Q: The target is a lipoprotein from Helicobacter pylori.

Target sequence: MFFVGCSGSEKPPIDIEVTFGKYGHGLYWIDTISNVDNIAILSAKINRGNCDNNEGFPYFKINKTLKFGDSYQFYILRCQHIKEVSIETDKGIWNFGK

Starting minibinder: SPEEEARARQEIGQFKELILDLANNPRPRADADMRAHLQRLYEKYAKEFPRILNEAFSPEDFRKLFRVLSGQ

A model of the two together, with the target as the first chain:
């Protein structure tokens, strides 16, 4: 499932894909896919911070550099419904919604 | 308390699903930061809720868990 980026007047430099865990335990996988030659993915916030991701969950601080077509996958726990994904990058903060 | 155990059962269920996904899906692999977080979760559950953890994980599930934690 792809979320649509709605950040300002520019097309987002990344795409977001959300995949549900098959057992309904509230597990989500989020893929961040680069559409540009070089981008640093710094952090993520889910549902404006309303998803509890178990204290010390490292995916709020990501710090991974992606090349064109690369992706980085991380997981989110204890989230009933993901409605918004906010990704902080070295090219700005990009918000994605359903 | 009964509320804490119910939450632990749900959290350990999520943890098991995550471990099985990582063990059985060749595309996504845990990086070092993810493995460190998984190690902390395992240590928490083994210390605080060992009975629930052992009920949720079969011997095969534990082999997969330790394979994931070691980066294999």
């Amino acid at each position: 499932m792809f979320f649509v980026g709605c950040s300002g007047s520019e097309k987002p430099p990344i795409d977001i894909e959300v995949t549900f865990g098959k057992y309904g335990h509230g597990l989500y996988w989020i893929d961040t896919i680069s559409n540009v030659d070089n981008i640093a993915i710094l952090s993520a916030k889910i549902n404006r911070g309303n998803c509890d991701n178990n204290e010390g969950f490292p995916y709020f601080k990501i710090n991974k550099t992606l090349k064109f077509g690369d992706s980085y996958q991380f997981y989110i726990l204890r989230c009933q419904h993901i409605k918004e994904v906010s990704i902080e990058t070295d090219k700005g903060i990009w918000n994605f919604g359903k | 308390s009964p509320e804490e155990e119910a939450r632990a059962r749900q959290e350990i269920g999520q943890f098991k699903e995550l471990i099985l996904d990582l063990a059985n899906n060749p595309r996504p692999r845990a990086d070092a930061d993810m493995r460190a977080h998984l190690q902390r979760l395992y240590e928490k559950y083994a210390k605080e809720f060992p009975r629930i953890l052992n009920e949720a994980f079969s011997p095969e599930d534990f082999r997969k868990l330790f394979r994931v934690l070691s980066g294999q």

A: All structures and binding effects here are computed predictions, not observations.

Q: How does the binder mutant Glu17Arg/Asp21Ala/His37Ser change binding?

A: It erodes predicted binding. Originally, Glu17, Asp21 and His37 hydrogen-bond to the target's Lys22 backbone, Trp29 and Tyr75, respectively. The mutant cannot be placed reliably, perhaps because it gives up those anchors.

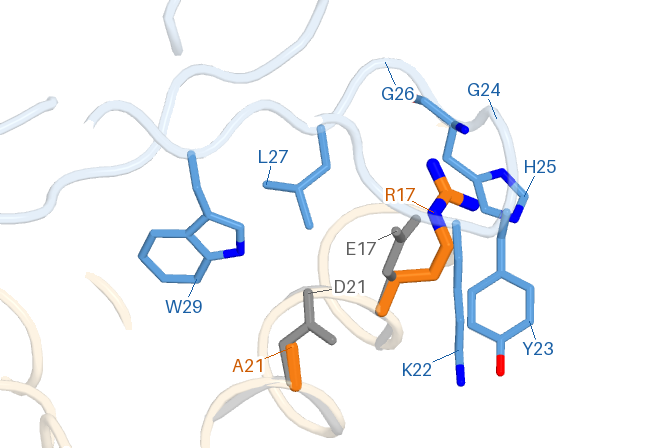
Glu17Arg/Asp21Ala overlaid on the earlier pose near target Lys22 and Trp29, with old side chains gray, new ones orange and target residues blue. Throughout, dashed lines are the polar contacts of just the one model drawn; the text follows the consensus of the predictions, so the two can differ.

Q: In what direction, if any, would Gln14Asp/Glu17Ala/Arg29Lys move binding?

A: Sharply upward in the prediction, making this the incumbent, the design that takes further edits. Like glutamine, Asp14 contacts target His25 and Leu77, but its negative charge adds a salt bridge to Arg78. Ala17 gives up glutamate's hydrogen bond and nestles against target Tyr23 and His25, possibly letting the helix sit closer. Position 29 makes no steady contact either way.

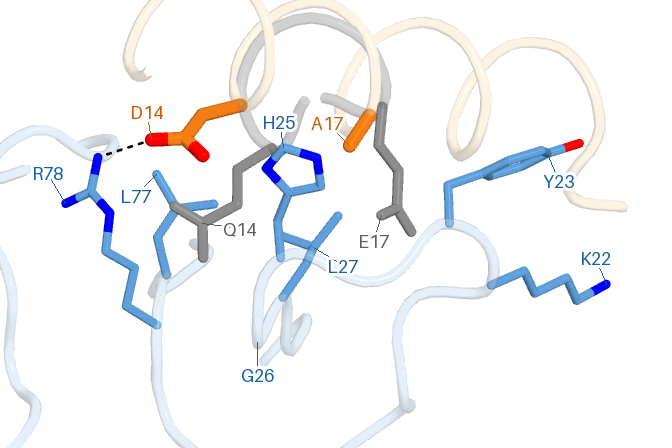
Gln14Asp/Glu17Ala beside target Tyr23, His25 and Arg78.

Q: Is Ala17Ser/Leu18Lys/Asp33Val an improvement or a regression?

A: A large predicted regression, with no dependable pose. Lysine probably puts a charge where Leu18 meets the target's hydrophobic Leu27, Trp29 and Tyr75. Valine cannot replace Asp33's salt bridge to target Lys64, and serine makes Ala17's packing site more polar.

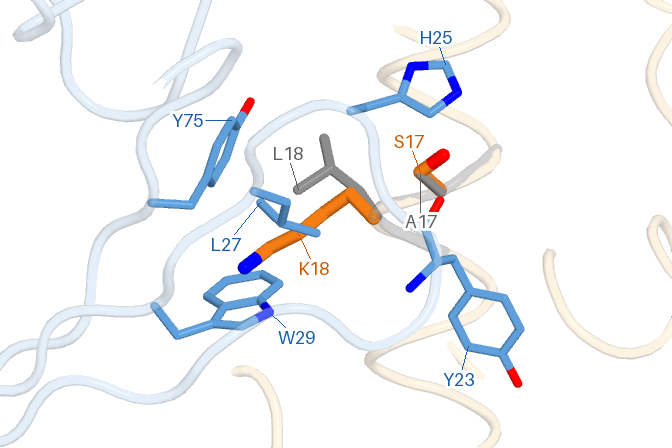
Leu18Lys/Ala17Ser overlaid on the earlier pose near target Tyr23, Leu27 and Trp29.

Q: What does Ala17Gly/Asp21Pro/Leu22Phe do to binding?

A: It severely erodes predicted binding and leaves the placement uncertain. These positions lie in the binder's first helix, facing target Tyr23, His25 and Trp29. Glycine and proline both tend to destabilize helices, which may explain the loss.

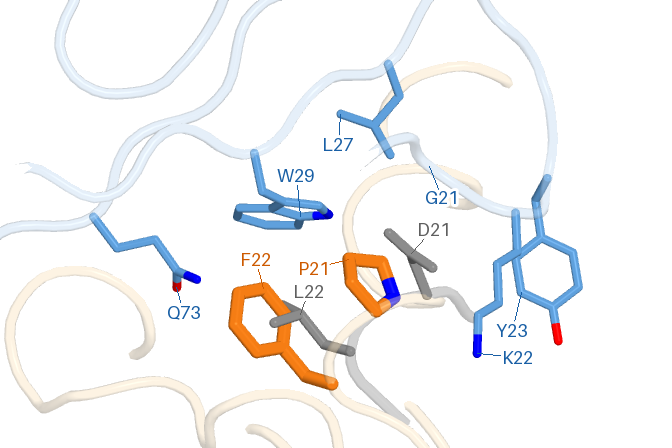
Asp21Pro/Leu22Phe overlaid on the earlier pose near target Lys22 and Trp29.

Q: Which way would Leu18Val/Asp21Ala/Arg27Tyr move binding?

A: Downward, as modelled. Val18 keeps leucine's hydrophobic partners, but Ala21 loses the hydrogen bonds to target Lys22 and Trp29, which a methyl group cannot make. Tyr27 also drops arginine's contact with target Trp29.

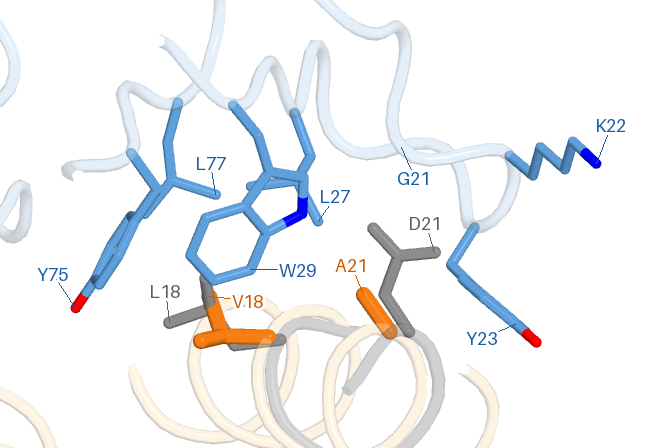
Asp21Ala/Leu18Val beside target Lys22, Trp29 and Tyr75.

Q: Does Leu18Val/Arg27Trp/Lys29Arg improve on the incumbent or fall behind?

A: It is a predicted improvement and becomes the incumbent. Val18 again holds target Leu27, Trp29 and Tyr75, this time with binder Asp21 intact. Trp27's broad ring keeps the contact with target Trp29 and adds Thr19, while Arg29 gains a backbone hydrogen bond with target Gln73. No single edit can be credited.

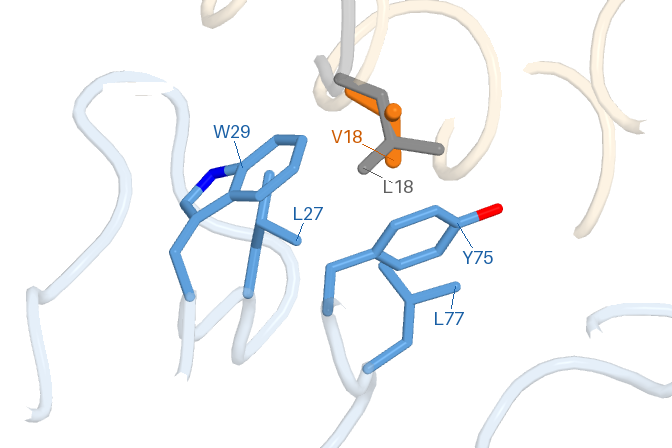
Leu18Val beside target Leu27, Trp29 and Tyr75.

Q: How does Val18Thr/Leu20Met/Trp27Met affect binding?

A: It greatly weakens computed binding, and no clear pose emerges. Threonine resembles valine in shape but brings a hydroxyl to a hydrophobic patch. Flexible methionines may also pack less well than Leu20 on target Tyr23 and Trp27 on target Thr19 and Trp29.

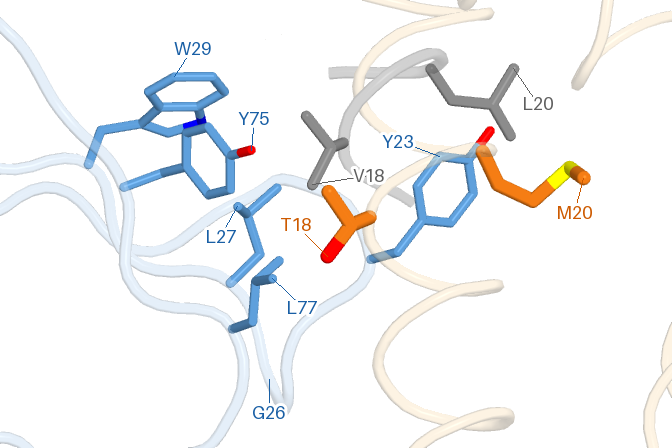
Val18Thr/Leu20Met beside target Tyr23, Leu27 and Tyr75.

Q: Where would Gln10Glu/Asn24Asp/Arg29Lys take binding?

A: Downward, by prediction. Glu10 adds a salt bridge to its neighbor, target Arg78, and Asp24 keeps the hydrogen bond to target Tyr23, while Lys29 only grazes target Gln73. These mixed changes do not readily explain the decline.

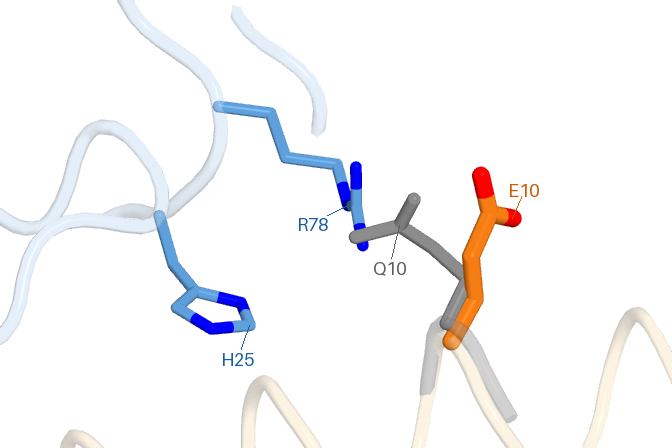
Gln10Glu beside target His25 and Arg78.

Q: Is Met34Val/His37Val/Lys44Tyr a step forward or back?

A: A long step back in predicted binding, without a trustworthy pose. In the incumbent's second helix, Met34 and His37 engage target Phe57 and Tyr75, and Lys44 pairs with target Glu55. Short valines probably lack the reach, and tyrosine lacks the charge.

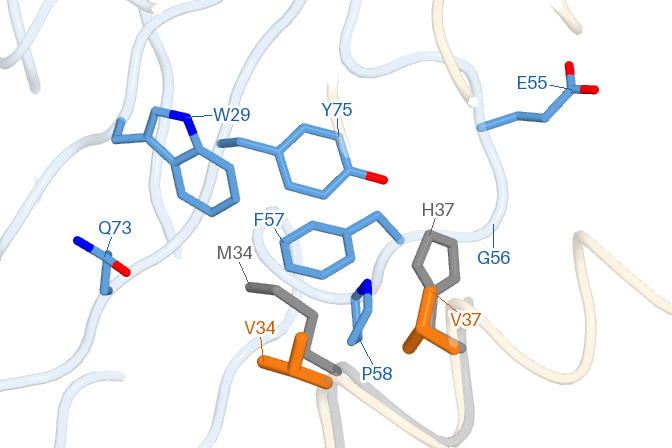
His37Val/Met34Val overlaid on the earlier pose near target Phe57 and Tyr75.

Q: Briefly, how does Gly13Leu/Arg29Ala/His37Ile change binding?

A: It erodes predicted binding heavily, and the docking is unresolved. Isoleucine cannot reproduce His37's hydrogen bond to target Tyr75, and Leu13 might crowd target His25. Whether Ala29 keeps the backbone bond with target Gln73 is unknown.

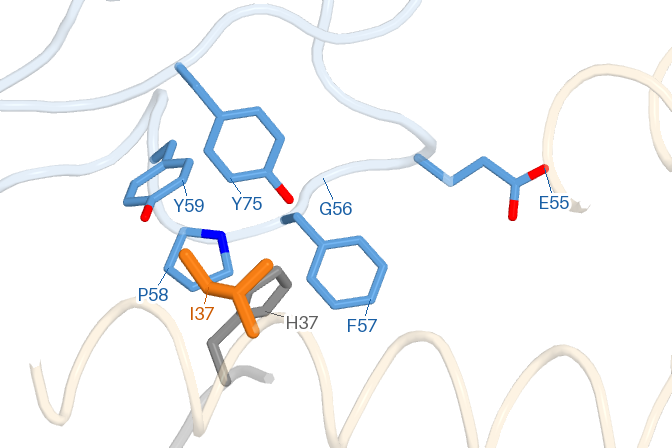
His37Ile beside target Gly56, Phe57 and Tyr75.

Q: In what direction would Glu11Asn/Asp14Trp/Asp21Met move binding?

A: Steeply downward, as computed. Asn11 replaces a like-charge encounter with target Glu55 by a hydrogen bond. However, Trp14 loses the bond to target His25 and the salt bridge to Arg78, while Met21 loses the bonds to target Lys22 and Trp29. Nonpolar packing seems a poor substitute for the aspartates.

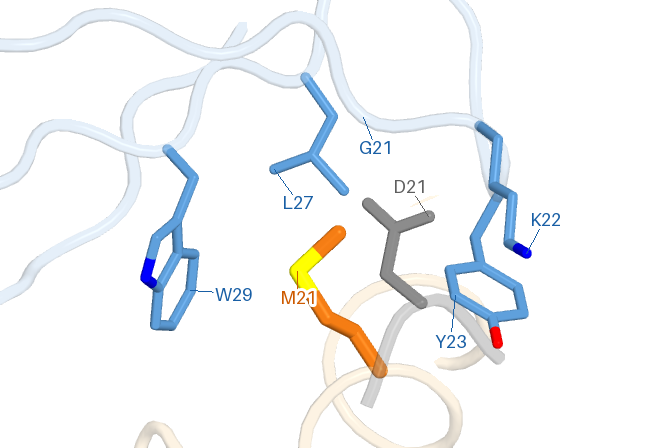
Asp21Met beside target Lys22, Tyr23 and Trp29.

Q: Is Gly13Phe/Asp21Val/Leu22Val an improvement or a regression?

A: A major predicted regression. Val21 only brushes target Trp29, where aspartate hydrogen-bonded, and Val22 loses leucine's contact with that ring, plausibly because it is shorter. Phe13 finds no steady partner.

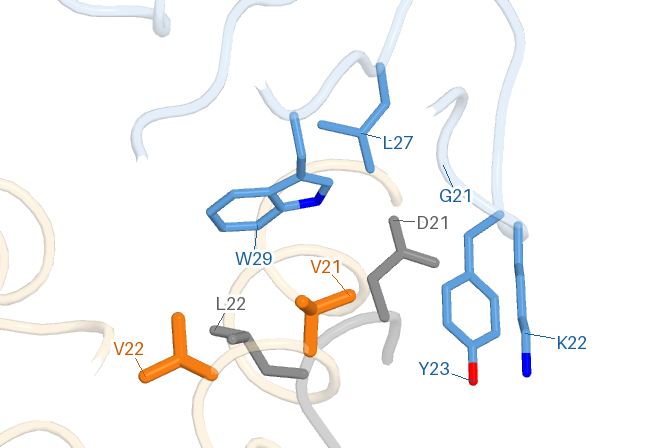
Asp21Val/Leu22Val beside target Tyr23 and Trp29.

Q: What does Val18Ser/Leu22Phe/Asp33Pro do to binding?

A: It sharply reduces expected binding, with no convincing pose. Serine probably covers Val18's hydrophobic patch poorly, and phenylalanine may not fit Leu22's place against target Trp29. Proline removes the charge that paired with target Lys64.

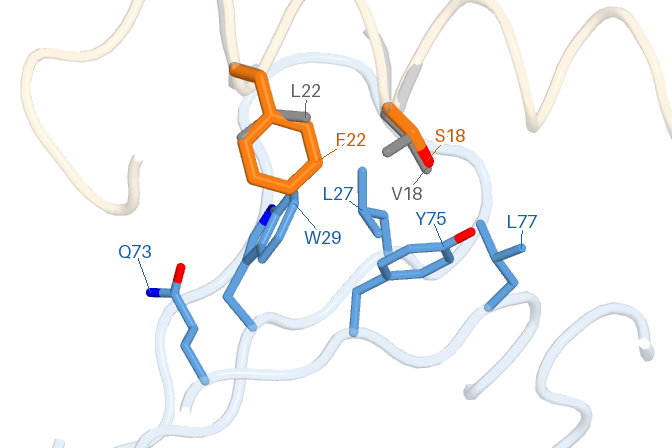
Val18Ser/Leu22Phe overlaid on the earlier pose near target Leu27, Trp29 and Tyr75.

Q: Which way would Gly13Asn/Asp14Met/Asp21Thr move binding?

A: Far downward in the prediction, with the binder's position in doubt. Gly13 hardly touches the target, so the likelier cause is losing both carboxylates: Asp14's at target His25 and Arg78, and Asp21's at target Lys22 and Trp29.

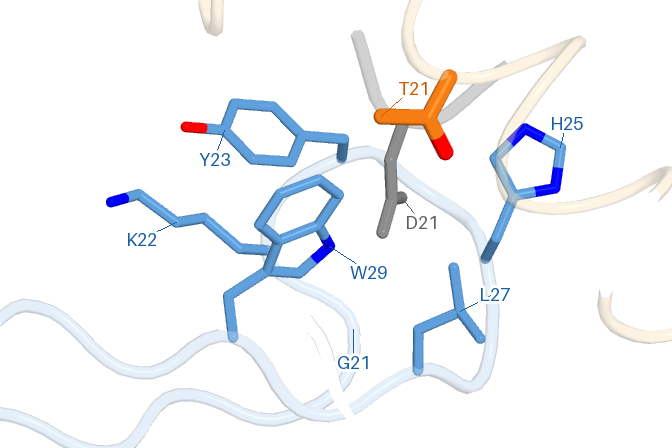
Asp21Thr beside target Lys22, Tyr23 and Trp29.

Q: How does Val18Trp/Asn25Tyr/Trp27Tyr compare with the incumbent?

A: It is a large computed regression and cannot be docked with confidence. Tryptophan may be too bulky for Val18's site. The tyrosines could also disturb the binder loop, where Asn25 meets target Lys22 and Trp27 covers target Thr19 and Trp29.

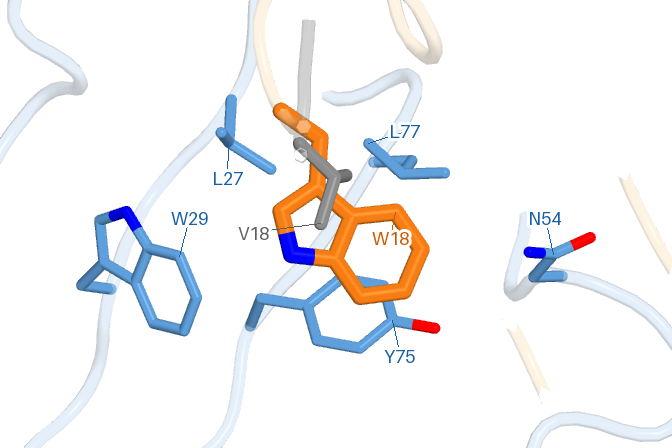
Val18Trp beside target Leu27, Trp29 and Tyr75.

Q: How does Trp27Arg/Arg29Lys/Glu55Ala change binding?

A: It leaves predicted binding about as is, so the incumbent stays. Arg27 trades tryptophan's packing for a salt bridge to target Asp31, which may compensate. Lys29 keeps the backbone bond with target Gln73. Binder position 55 makes no steady contact, though elsewhere binder Lys44 loses its salt bridge.

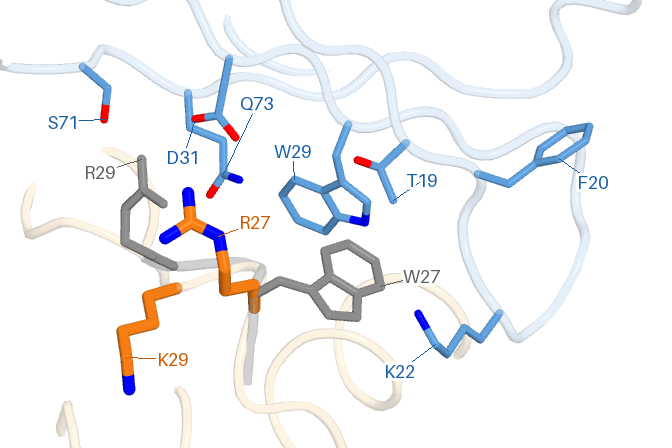
Trp27Arg/Arg29Lys beside target Thr19, Trp29, Asp31 and Gln73.

Q: Where would Val18Met/Asp21Glu/Pro28Val take binding?

A: Strongly downward, as modelled. Met18 loses contact with target Trp29. Glu21 bonds to the target backbone at Lys22 and Tyr23 but no longer to Trp29, although Val28 still touches that ring. Side-chain length at position 21 may therefore matter alongside charge.

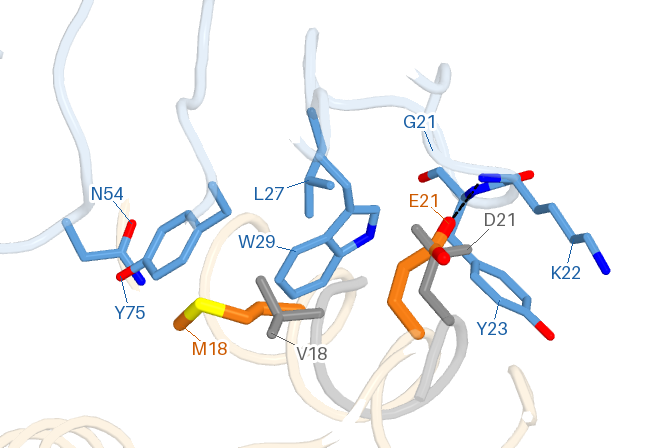
Asp21Glu/Val18Met beside target Lys22, Tyr23 and Trp29.

Q: Is Gln10Glu/Pro28Asn/Arg29Tyr an improvement or a regression?

A: A large predicted regression. The binder shifts, and the edited positions lose their respective contacts with target Arg78, Trp29 and Gln73. Proline's rigidity may help hold the incumbent's loop in shape.

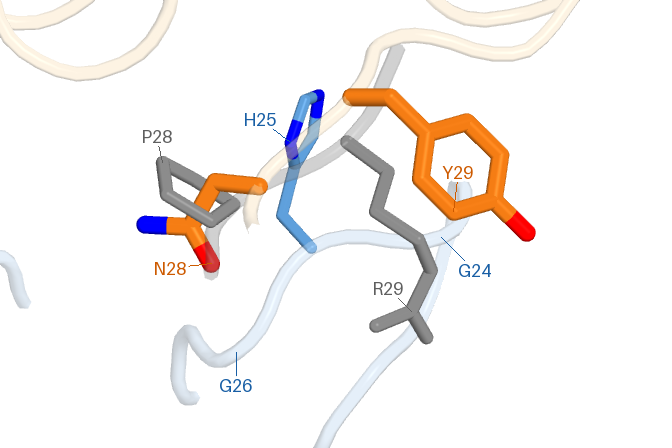
Arg29Tyr/Pro28Asn near target Gly24, His25 and Gly26, with the old binder overlaid on the new pose.

Q: Which design ranks best overall?

A: The one carrying Gln14Asp/Glu17Ala/Leu18Val/Arg27Trp, with position 29 back at arginine. It is predicted to bind far better than the start, through a confidently modelled interface.

Final sequence: SPEEEARARQEIGDFKAVILDLANNPWPRADADMRAHLQRLYEKYAKEFPRILNEAFSPEDFRKLFRVLSGQ

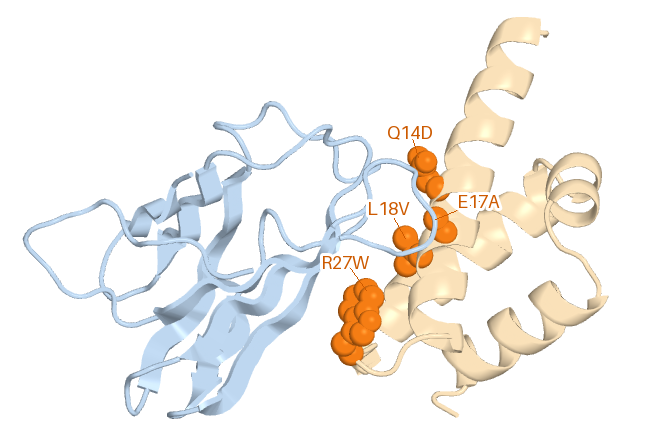
The final complex, with the target pale blue, the binder pale orange and side chains that differ from the start as orange spheres.

Q: What does this target want from a binder?

A: The edits come in groups, so individual preferences are inferences. On the binder's first helix, the predictions favor Asp14 to meet target His25 and Arg78, and Asp21 to hydrogen-bond to target Trp29 and the Lys22 backbone. Around them belong a small Ala17, an aliphatic valine or leucine at 18 against target Leu27, Trp29 and Tyr75, and leucines at 20 and 22.

In the binder's loop, they favor Pro28 and accept tryptophan or arginine at 27. On the second helix, they favor Met34 and His37 against target Phe57 and Tyr75, with Asp33 and Lys44 pairing with target Lys64 and Glu55.

They disfavor mutants that replace Asp21, even with glutamate, put polar or oversized residues at 18, remove His37, or add helix breakers along the binding face.